Side-chain swaps in a nanobody against a PASTA domain protein

The nanobody covers a patch of strands and adjoining loops on its target, a PASTA domain-containing protein from an unclassified Mycolicibacterium. All structures and binding outcomes here are computer predictions, not measurements.

Target sequence: MKFCAPFAASVLMAGGLLFAGPATAAGDDATETWTMPDVTGKTLAQAQSAIAGLSDDVTFRTVSTDMTGYARPQLSAPSWTVCATAPRPGGTITAKTTVIFGVVRLHSEPC

Starting nanobody: QVQLVESGGGLVQPGGSLRLSCVDSRSDFSLVVYNWYRQAPGKERELVAALADEGSTHYADSVKGRFTISRDNAKNTVYLQMRDLKPEDTAVYYCNLFDVGLRRYSPWGQGTQVTVSS

The two are predicted to dock like this:
Amino acid sequence: MKFCAPFAASVLMAGGLLFAGPATAAGDDATETWTMPDVTGKTLAQAQSAIAGLSDDVTFRTVSTDMTGYARPQLSAPSWTVCATAPRPGGTITAKTTVIFGVVRLHSEPC
Amino acid sequence: QVQLVESGGGLVQPGGSLRLSCVDSRSDFSLVVYNWYRQAPGKERELVAALADEGSTHYADSVKGRFTISRDNAKNTVYLQMRDLKPEDTAVYYCNLFDVGLRRYSPWGQGTQVTVSS
Repeated sequence: MKFCAPFAASVLMAGGLLFAGPATAAGDDATETWTMPDVTGKTLAQAQSAIAGLSDDVTFRTVSTDMTGYARPQLSAPSWTVCATAPRPGGTITAKTTVIFGVVRLHSEPC
Repeated sequence: QVQLVESGGGLVQPGGSLRLSCVDSRSDFSLVVYNWYRQAPGKERELVAALADEGSTHYADSVKGRFTISRDNAKNTVYLQMRDLKPEDTAVYYCNLFDVGLRRYSPWGQGTQVTVSS
């Protein structure tokens, strides 16, 4: 009766497979990833909030750059429109990724 | 204020390649975003590529797949590798950086001319 599998359970090693599991097949256990949302057309403030909302535990680094040659710092996030992102929408973010927003002035500059 | 210095421009035929260099003479590696811009004759200066400190990159749609931004930390140099060049890539190319901590861009340098003859 007994024998079991445990041993073979080791099969378990099988069993532990638990471990088995593909359970988190999503994981490179050492590297969790997220998907870049499509925030193009949003304000920079909305885009920053969308990235912050990807995880309760990880604080993602974001930066923005003026897509025009005026090289203006984005001191008021609601005043800028996101025209492009890195990663691109659908791309992969890790905890070490710096998300880049390419922006222009809201209401006065087209993408 | 550190001015970055561009070089590596020149005259090239369509389909050709060039590598631009941007020397950042700062000795620290504070958190920055490196940028390449270009200004074609009669046009506004526009962002071409950006490189965040840890390696994340952004490209304008017009250059995706043809241009690559990279950095050599040992040389304090940022590169723009341009391949499959087209006449519409003709411009003066400028680099600068955005210092994230200070929230300031570095001043413009003289730029480097890229001319793609058709």

Residues are numbered sequentially along each chain, not by an antibody scheme. Every swap is in the binder, and each variant is built on and compared with the best design so far, initially the starting nanobody.

1. Problem: In CDR1, binder N35 hydrogen-bonds to target T65, on a strand. Would N35V be a gain or a loss for binding? Solution: A large predicted loss. No reliable pose emerges, plausibly because valine's side chain cannot form that bond.

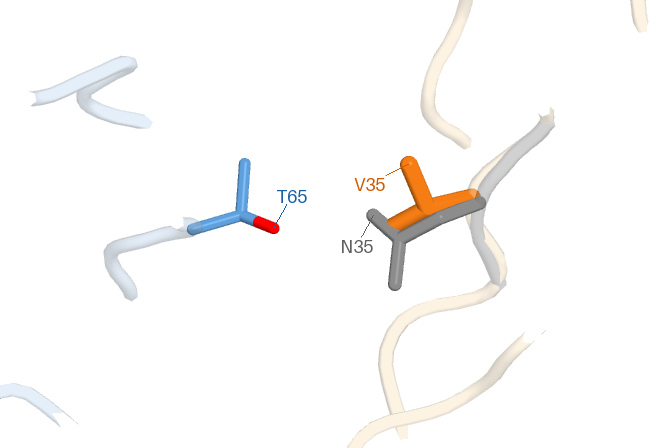
N35V overlaid on the earlier pose, with the old side chain gray, the new one orange and target T65 blue. Throughout, dashed lines are the polar contacts of just the one model drawn; a bond that most other predictions lack is treated as absent in the text.

2. Problem: N35W puts a bulky ring system in place of the same partner of target T65. How does it alter recognition of the target? Solution: Predicted recognition worsens. The binder's placement is uncertain, and tryptophan may be too large to reproduce asparagine's bond.

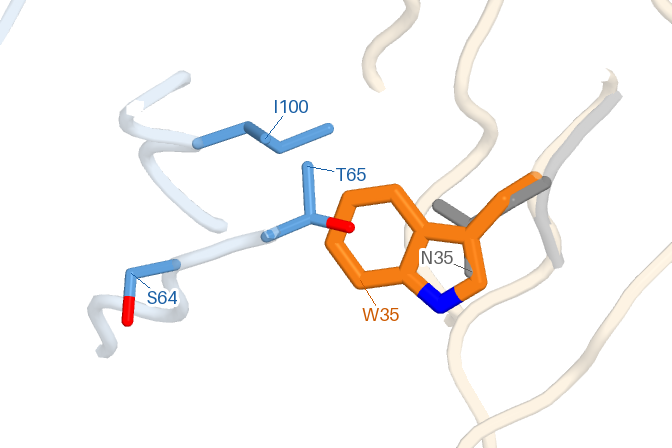
N35W overlaid on the earlier pose, near target S64, T65 and I100.

3. Problem: Like N35, binder Y105 in CDR3 hydrogen-bonds to target T65. It also bonds to the target's D66 backbone and rests against loop residues A71, R72 and P73. Briefly: N35D with Y105D, and binding? Solution: The pair greatly impairs predicted binding, leaving no dependable pose. Burying negative charges may be costly, though neither swap can be blamed alone.

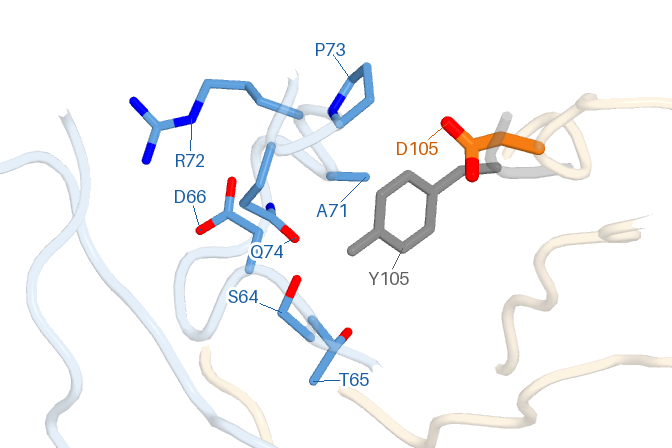
Y105D overlaid on the earlier pose, near target T65, D66 and A71 to Q74.

4. Problem: N35L replaces the amide that bonds to target T65 with a nonpolar group of similar size. Is it tolerated without loss of affinity? Solution: No, predicted affinity falls, and the pose is unresolved. Since size changes little, the missing polar group is the likely cause.

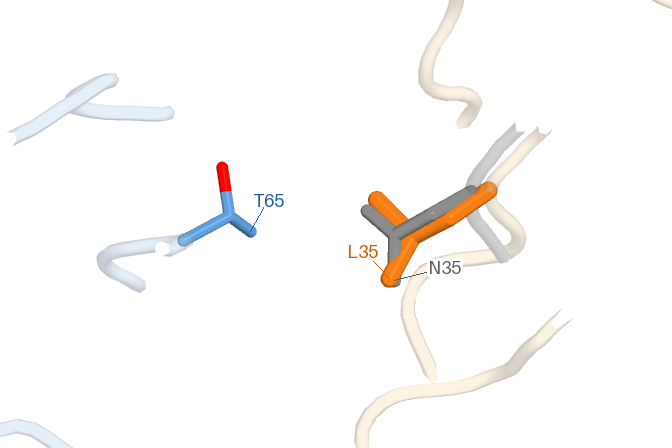
N35L beside target T65.

5. Problem: Binder L31 in CDR1 lies against target R61, while binder Y105 bonds to target T65 and D66. Would L31N with Y105F be a gain or a loss? Solution: A predicted loss, with no trustworthy pose. Phenylalanine keeps the ring but lacks the hydrogen-bonding hydroxyl, which may matter, as may the loss of leucine's packing.

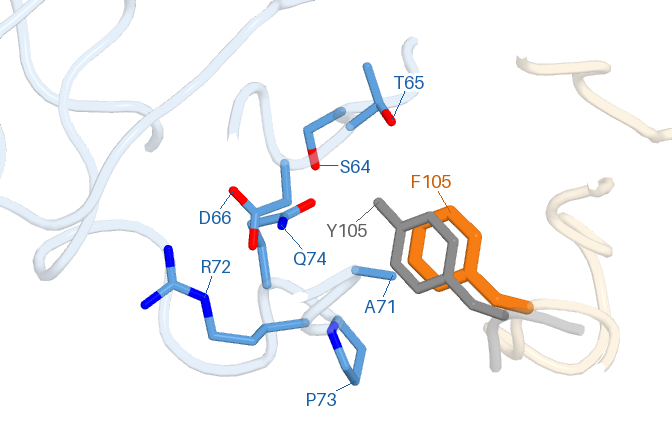
Y105F near target T65, D66 and A71 to Q74.

6. Problem: In CDR2, binder S56 bonds to the target's T98 backbone and contacts I100, while binder T57 grazes target A86 and I100. How do S56T and T57A alter recognition? Solution: Predicted recognition improves greatly, and both swaps are carried forward. Binder T56 keeps the bond and nestles against target A86, T98 and I100, while binder A57 stays peripheral. Threonine's extra methyl group may tighten the fit, but the swaps are not tested separately.

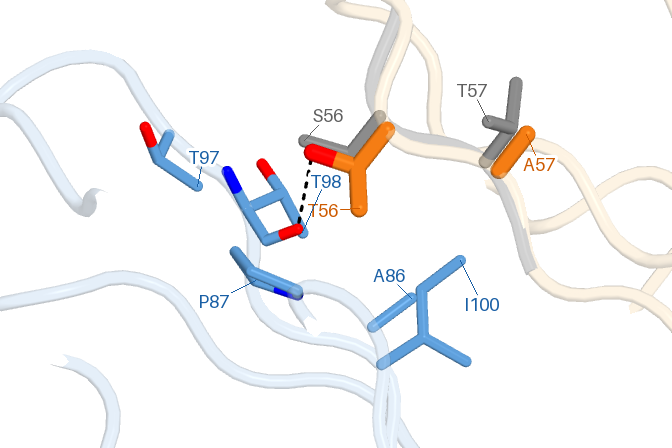
S56T and T57A near target A86, T98 and I100.

7. Problem: Y105W enlarges the ring lying along target A71 to P73 and removes the hydroxyl that bonds to target T65 and D66. What does that mean for binding? Solution: It severely impairs predicted binding. No convincing pose remains, perhaps because tryptophan cannot match tyrosine's shape and bonding geometry.

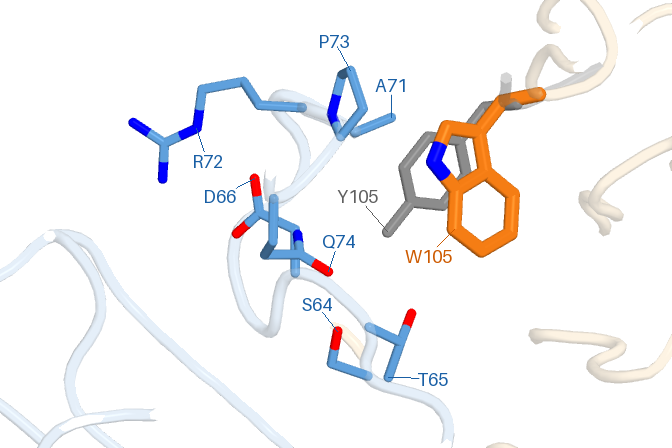
Y105W overlaid on the earlier pose, near target T65, D66 and A71 to Q74.

8. Problem: In CDR3, binder R103 now bonds to the backbone of target Q74 and L75 and leans on L75, while binder Y105 bridges target T65 and the loop. Is R103K with Y105S tolerated? Solution: No, predicted affinity drops sharply. Lysine only brushes target P73 and L75, and serine bonds only to the target's A71 backbone. Either set of lost contacts could contribute.

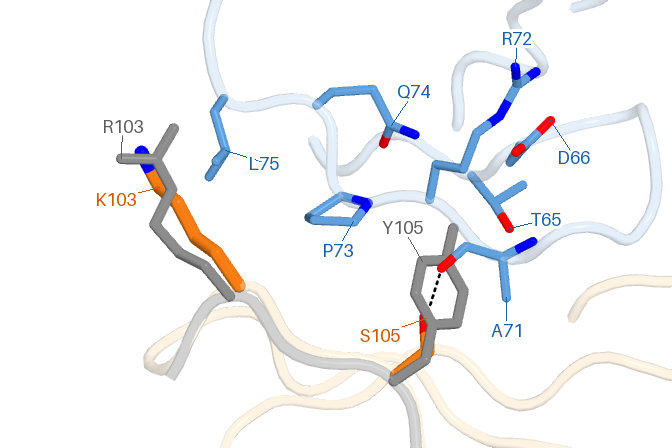
Y105S and R103K near target T65, D66 and A71 to L75.

9. Problem: Y105D alone removes the tyrosine joining target T65 and D66 to A71, R72 and P73. Would it be a gain or a loss? Solution: A large predicted loss, without a reliable pose. Aspartate is probably too short and too polar to stand in for the ring.

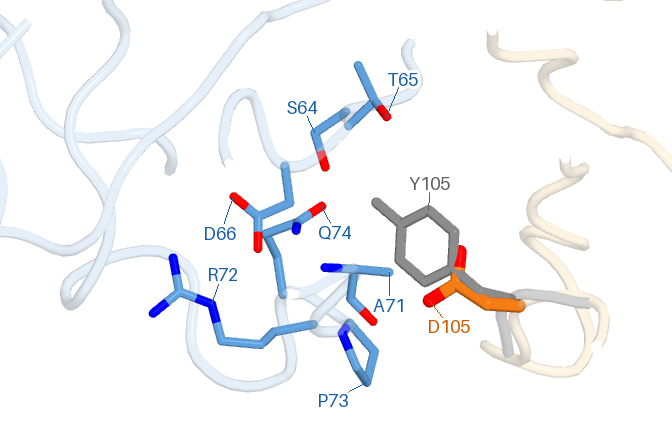
Y105D overlaid on the earlier pose, near target S64 to D66 and A71 to Q74.

10. Problem: Binder V33 in CDR1 sits against target V63, and binder L51 in CDR2 skims target I100. How do V33Y and L51M alter recognition? Solution: Predicted recognition worsens greatly. The pose changes, with tyrosine meeting target M67, T85 and A86 and methionine making no lasting contact. Tyrosine's bulk may displace the binder, although its effect is not isolated.

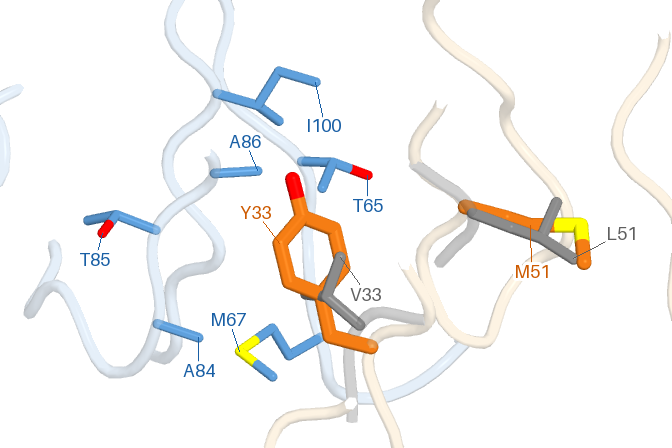
V33Y and L51M near target M67, T85, A86 and I100, with the old binder overlaid on the new pose.

11. Problem: Binder R103 holds the target's loop backbone at Q74 and L75. Briefly: R103Q and binding? Solution: It improves predicted binding and is kept. Glutamine retains the bond to target Q74 and the packing against L75, but loses the L75 backbone bond. The contacts do not explain the gain, though a neutral amide may be cheaper to draw out of water.

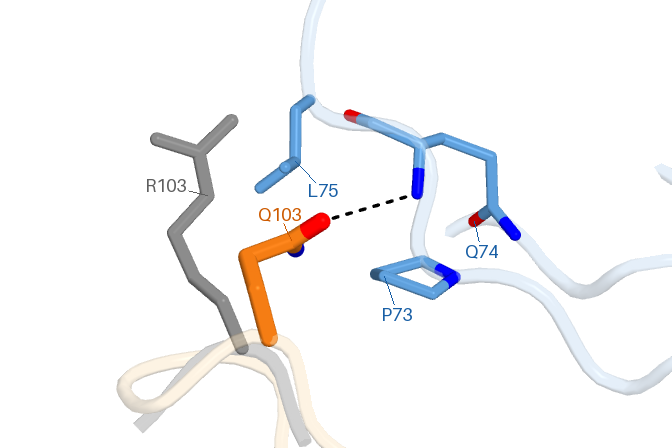
R103Q near target P73, Q74 and L75.

12. Problem: In CDR3, binder F98 rests on target P73. Is F98K tolerated without loss of affinity? Solution: Yes, predicted affinity even improves, and the swap is kept. Lysine trades that packing for hydrogen bonds to target Q74 and to the side chain and backbone of target S64. Its flexible, amine-tipped chain seems to suit these polar groups, with which phenylalanine cannot pair.

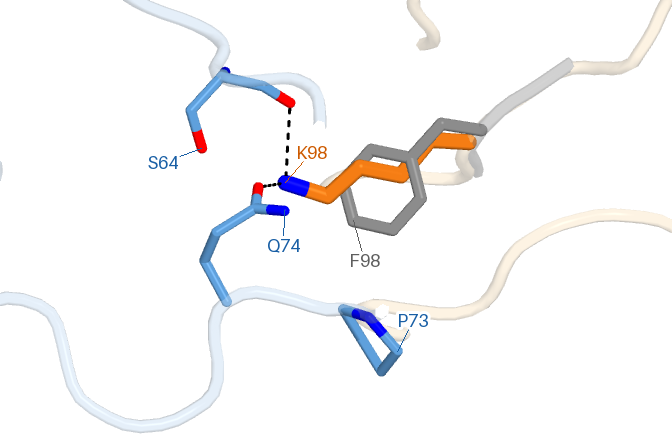
F98K near target S64, P73 and Q74.

13. Problem: Binder L31 now contacts target V63, and binder Y105 still spans target T65, D66 and the loop. Would L31G with Y105R be a gain or a loss? Solution: A predicted loss. Glycine scarcely reaches target R61, and arginine engages only target A71, through packing and a backbone bond. Binder Y37 also gains contact with A71, apparently too little to compensate.

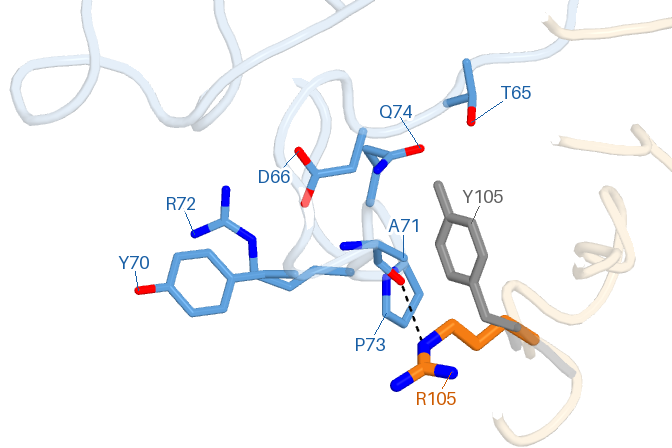
Y105R near target T65, D66 and Y70 to Q74.

14. Problem: Binder F29 in CDR1 makes no consistent contact with the target. How does F29S alter recognition? Solution: Predicted recognition is essentially unchanged, and the swap is not kept. Serine finds no steady partner either, suggesting that this position lies outside the interface.

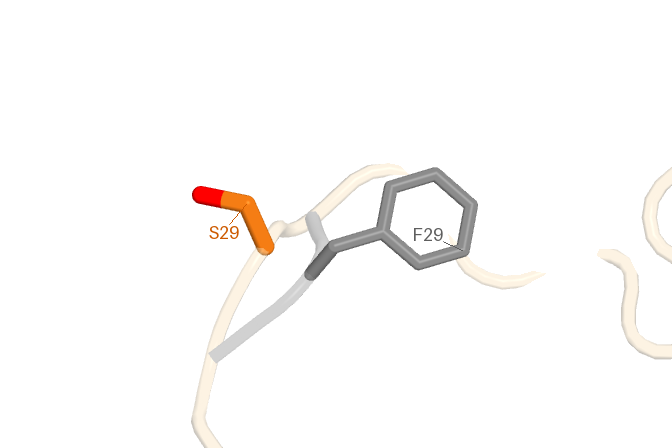
F29S, with no target residue close enough to draw.

15. Problem: Binder Q103 engages target Q74 and L75, while binder Y105 engages target T65, D66 and A71 to P73. Briefly: Q103I with Y105R, and binding? Solution: The pair strongly impairs predicted binding, and the pose becomes uncertain. Isoleucine's side chain cannot hydrogen-bond, which may compound the loss of tyrosine.

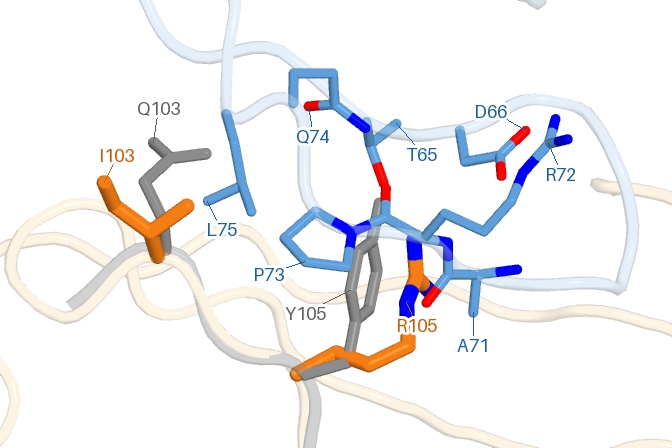
Y105R and Q103I overlaid on the earlier pose, near target T65, D66 and A71 to L75.

16. Problem: Y105E puts a flexible acid where tyrosine bonds to target T65 and D66 and lines the loop. Is it tolerated? Solution: No, predicted affinity declines. Glutamate still touches target A71 and P73, but the hydrogen bonds and the contact with target R72 disappear, which likely accounts for the decline.

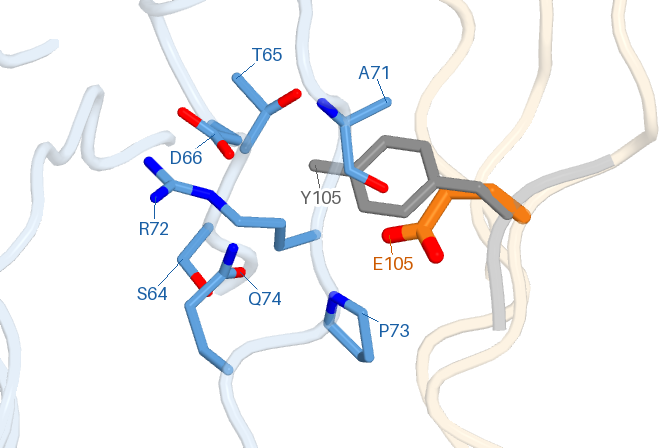
Y105E near target T65, D66 and A71 to Q74.

17. Problem: Binder L51 makes only glancing contact with target I100. Would L51I be a gain or a loss? Solution: Neither one in the prediction, so leucine stays. Isoleucine is just as marginal a contact, and a new hydrogen bond from binder D53 to target T98 brings no evident benefit.

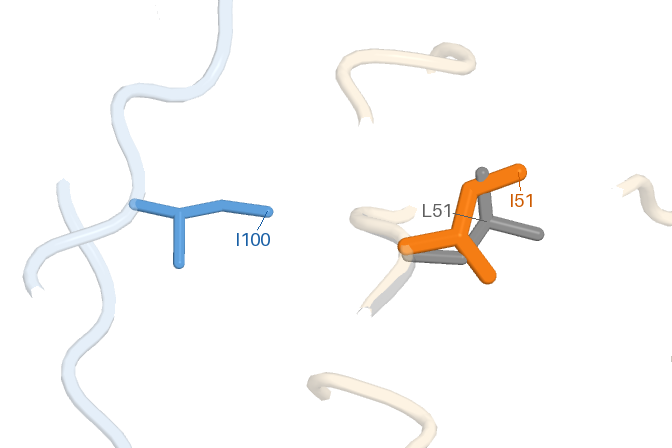
L51I beside target I100.

18. Problem: Binder L31 lies against target V63. How does L31F alter recognition? Solution: Predicted recognition stays about the same, and the swap is not kept. Phenylalanine reaches target R61, V63 and T98, so broader contact here does not seem to help by itself.

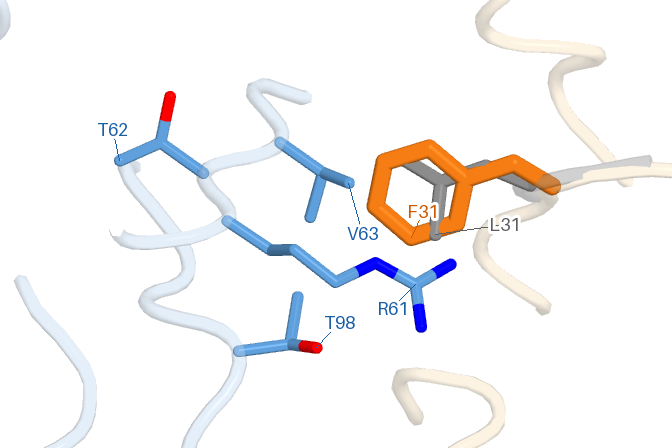
L31F near target R61, T62, V63 and T98.

The best design overall is variant 12, which carries S56T, T57A, R103Q and F98K. It is predicted to bind far better than the starting nanobody, and its interface is modelled with confidence.

Final nanobody: QVQLVESGGGLVQPGGSLRLSCVDSRSDFSLVVYNWYRQAPGKERELVAALADEGTAHYADSVKGRFTISRDNAKNTVYLQMRDLKPEDTAVYYCNLKDVGLQRYSPWGQGTQVTVSS

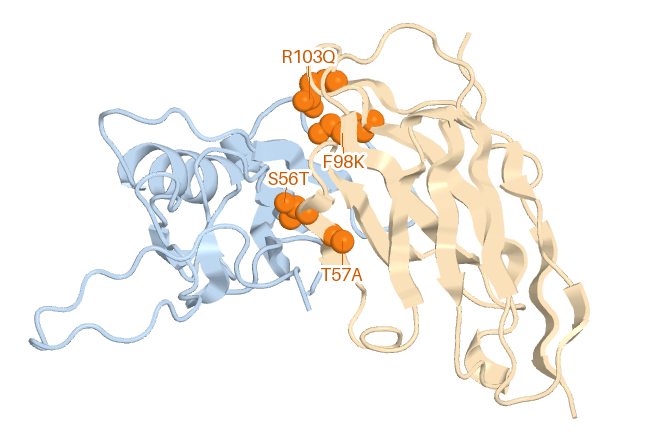
The final complex, with the target pale blue, the binder pale orange and side chains that differ from the start as orange spheres.

What does this target want from a binder? The predictions favor N35 and Y105 as hydrogen-bond partners for target T65, with the tyrosine also bonding to the target's D66 backbone and lying along A71 to P73. Nearby, they favor lysine at binder position 98 to reach target S64 and Q74, and neutral glutamine at 103 against target Q74 and L75. In CDR2, they favor T56 together with A57, beside target A86, T98 and I100. Binder framework residues Y37, R45 and L47 bond to the target backbone between D66 and G69, and binder E54 bonds to target T98, although no variant tests these positions.

The predictions argue against nonpolar residues at binder position 35 and against replacing Y105, since every variant that does so fares worse. Keeping position 33 small also looks prudent, though that evidence comes from a paired swap. There is more latitude at binder positions 29, 31 and 51, where F29S, L31F and L51I each leave predicted binding about the same.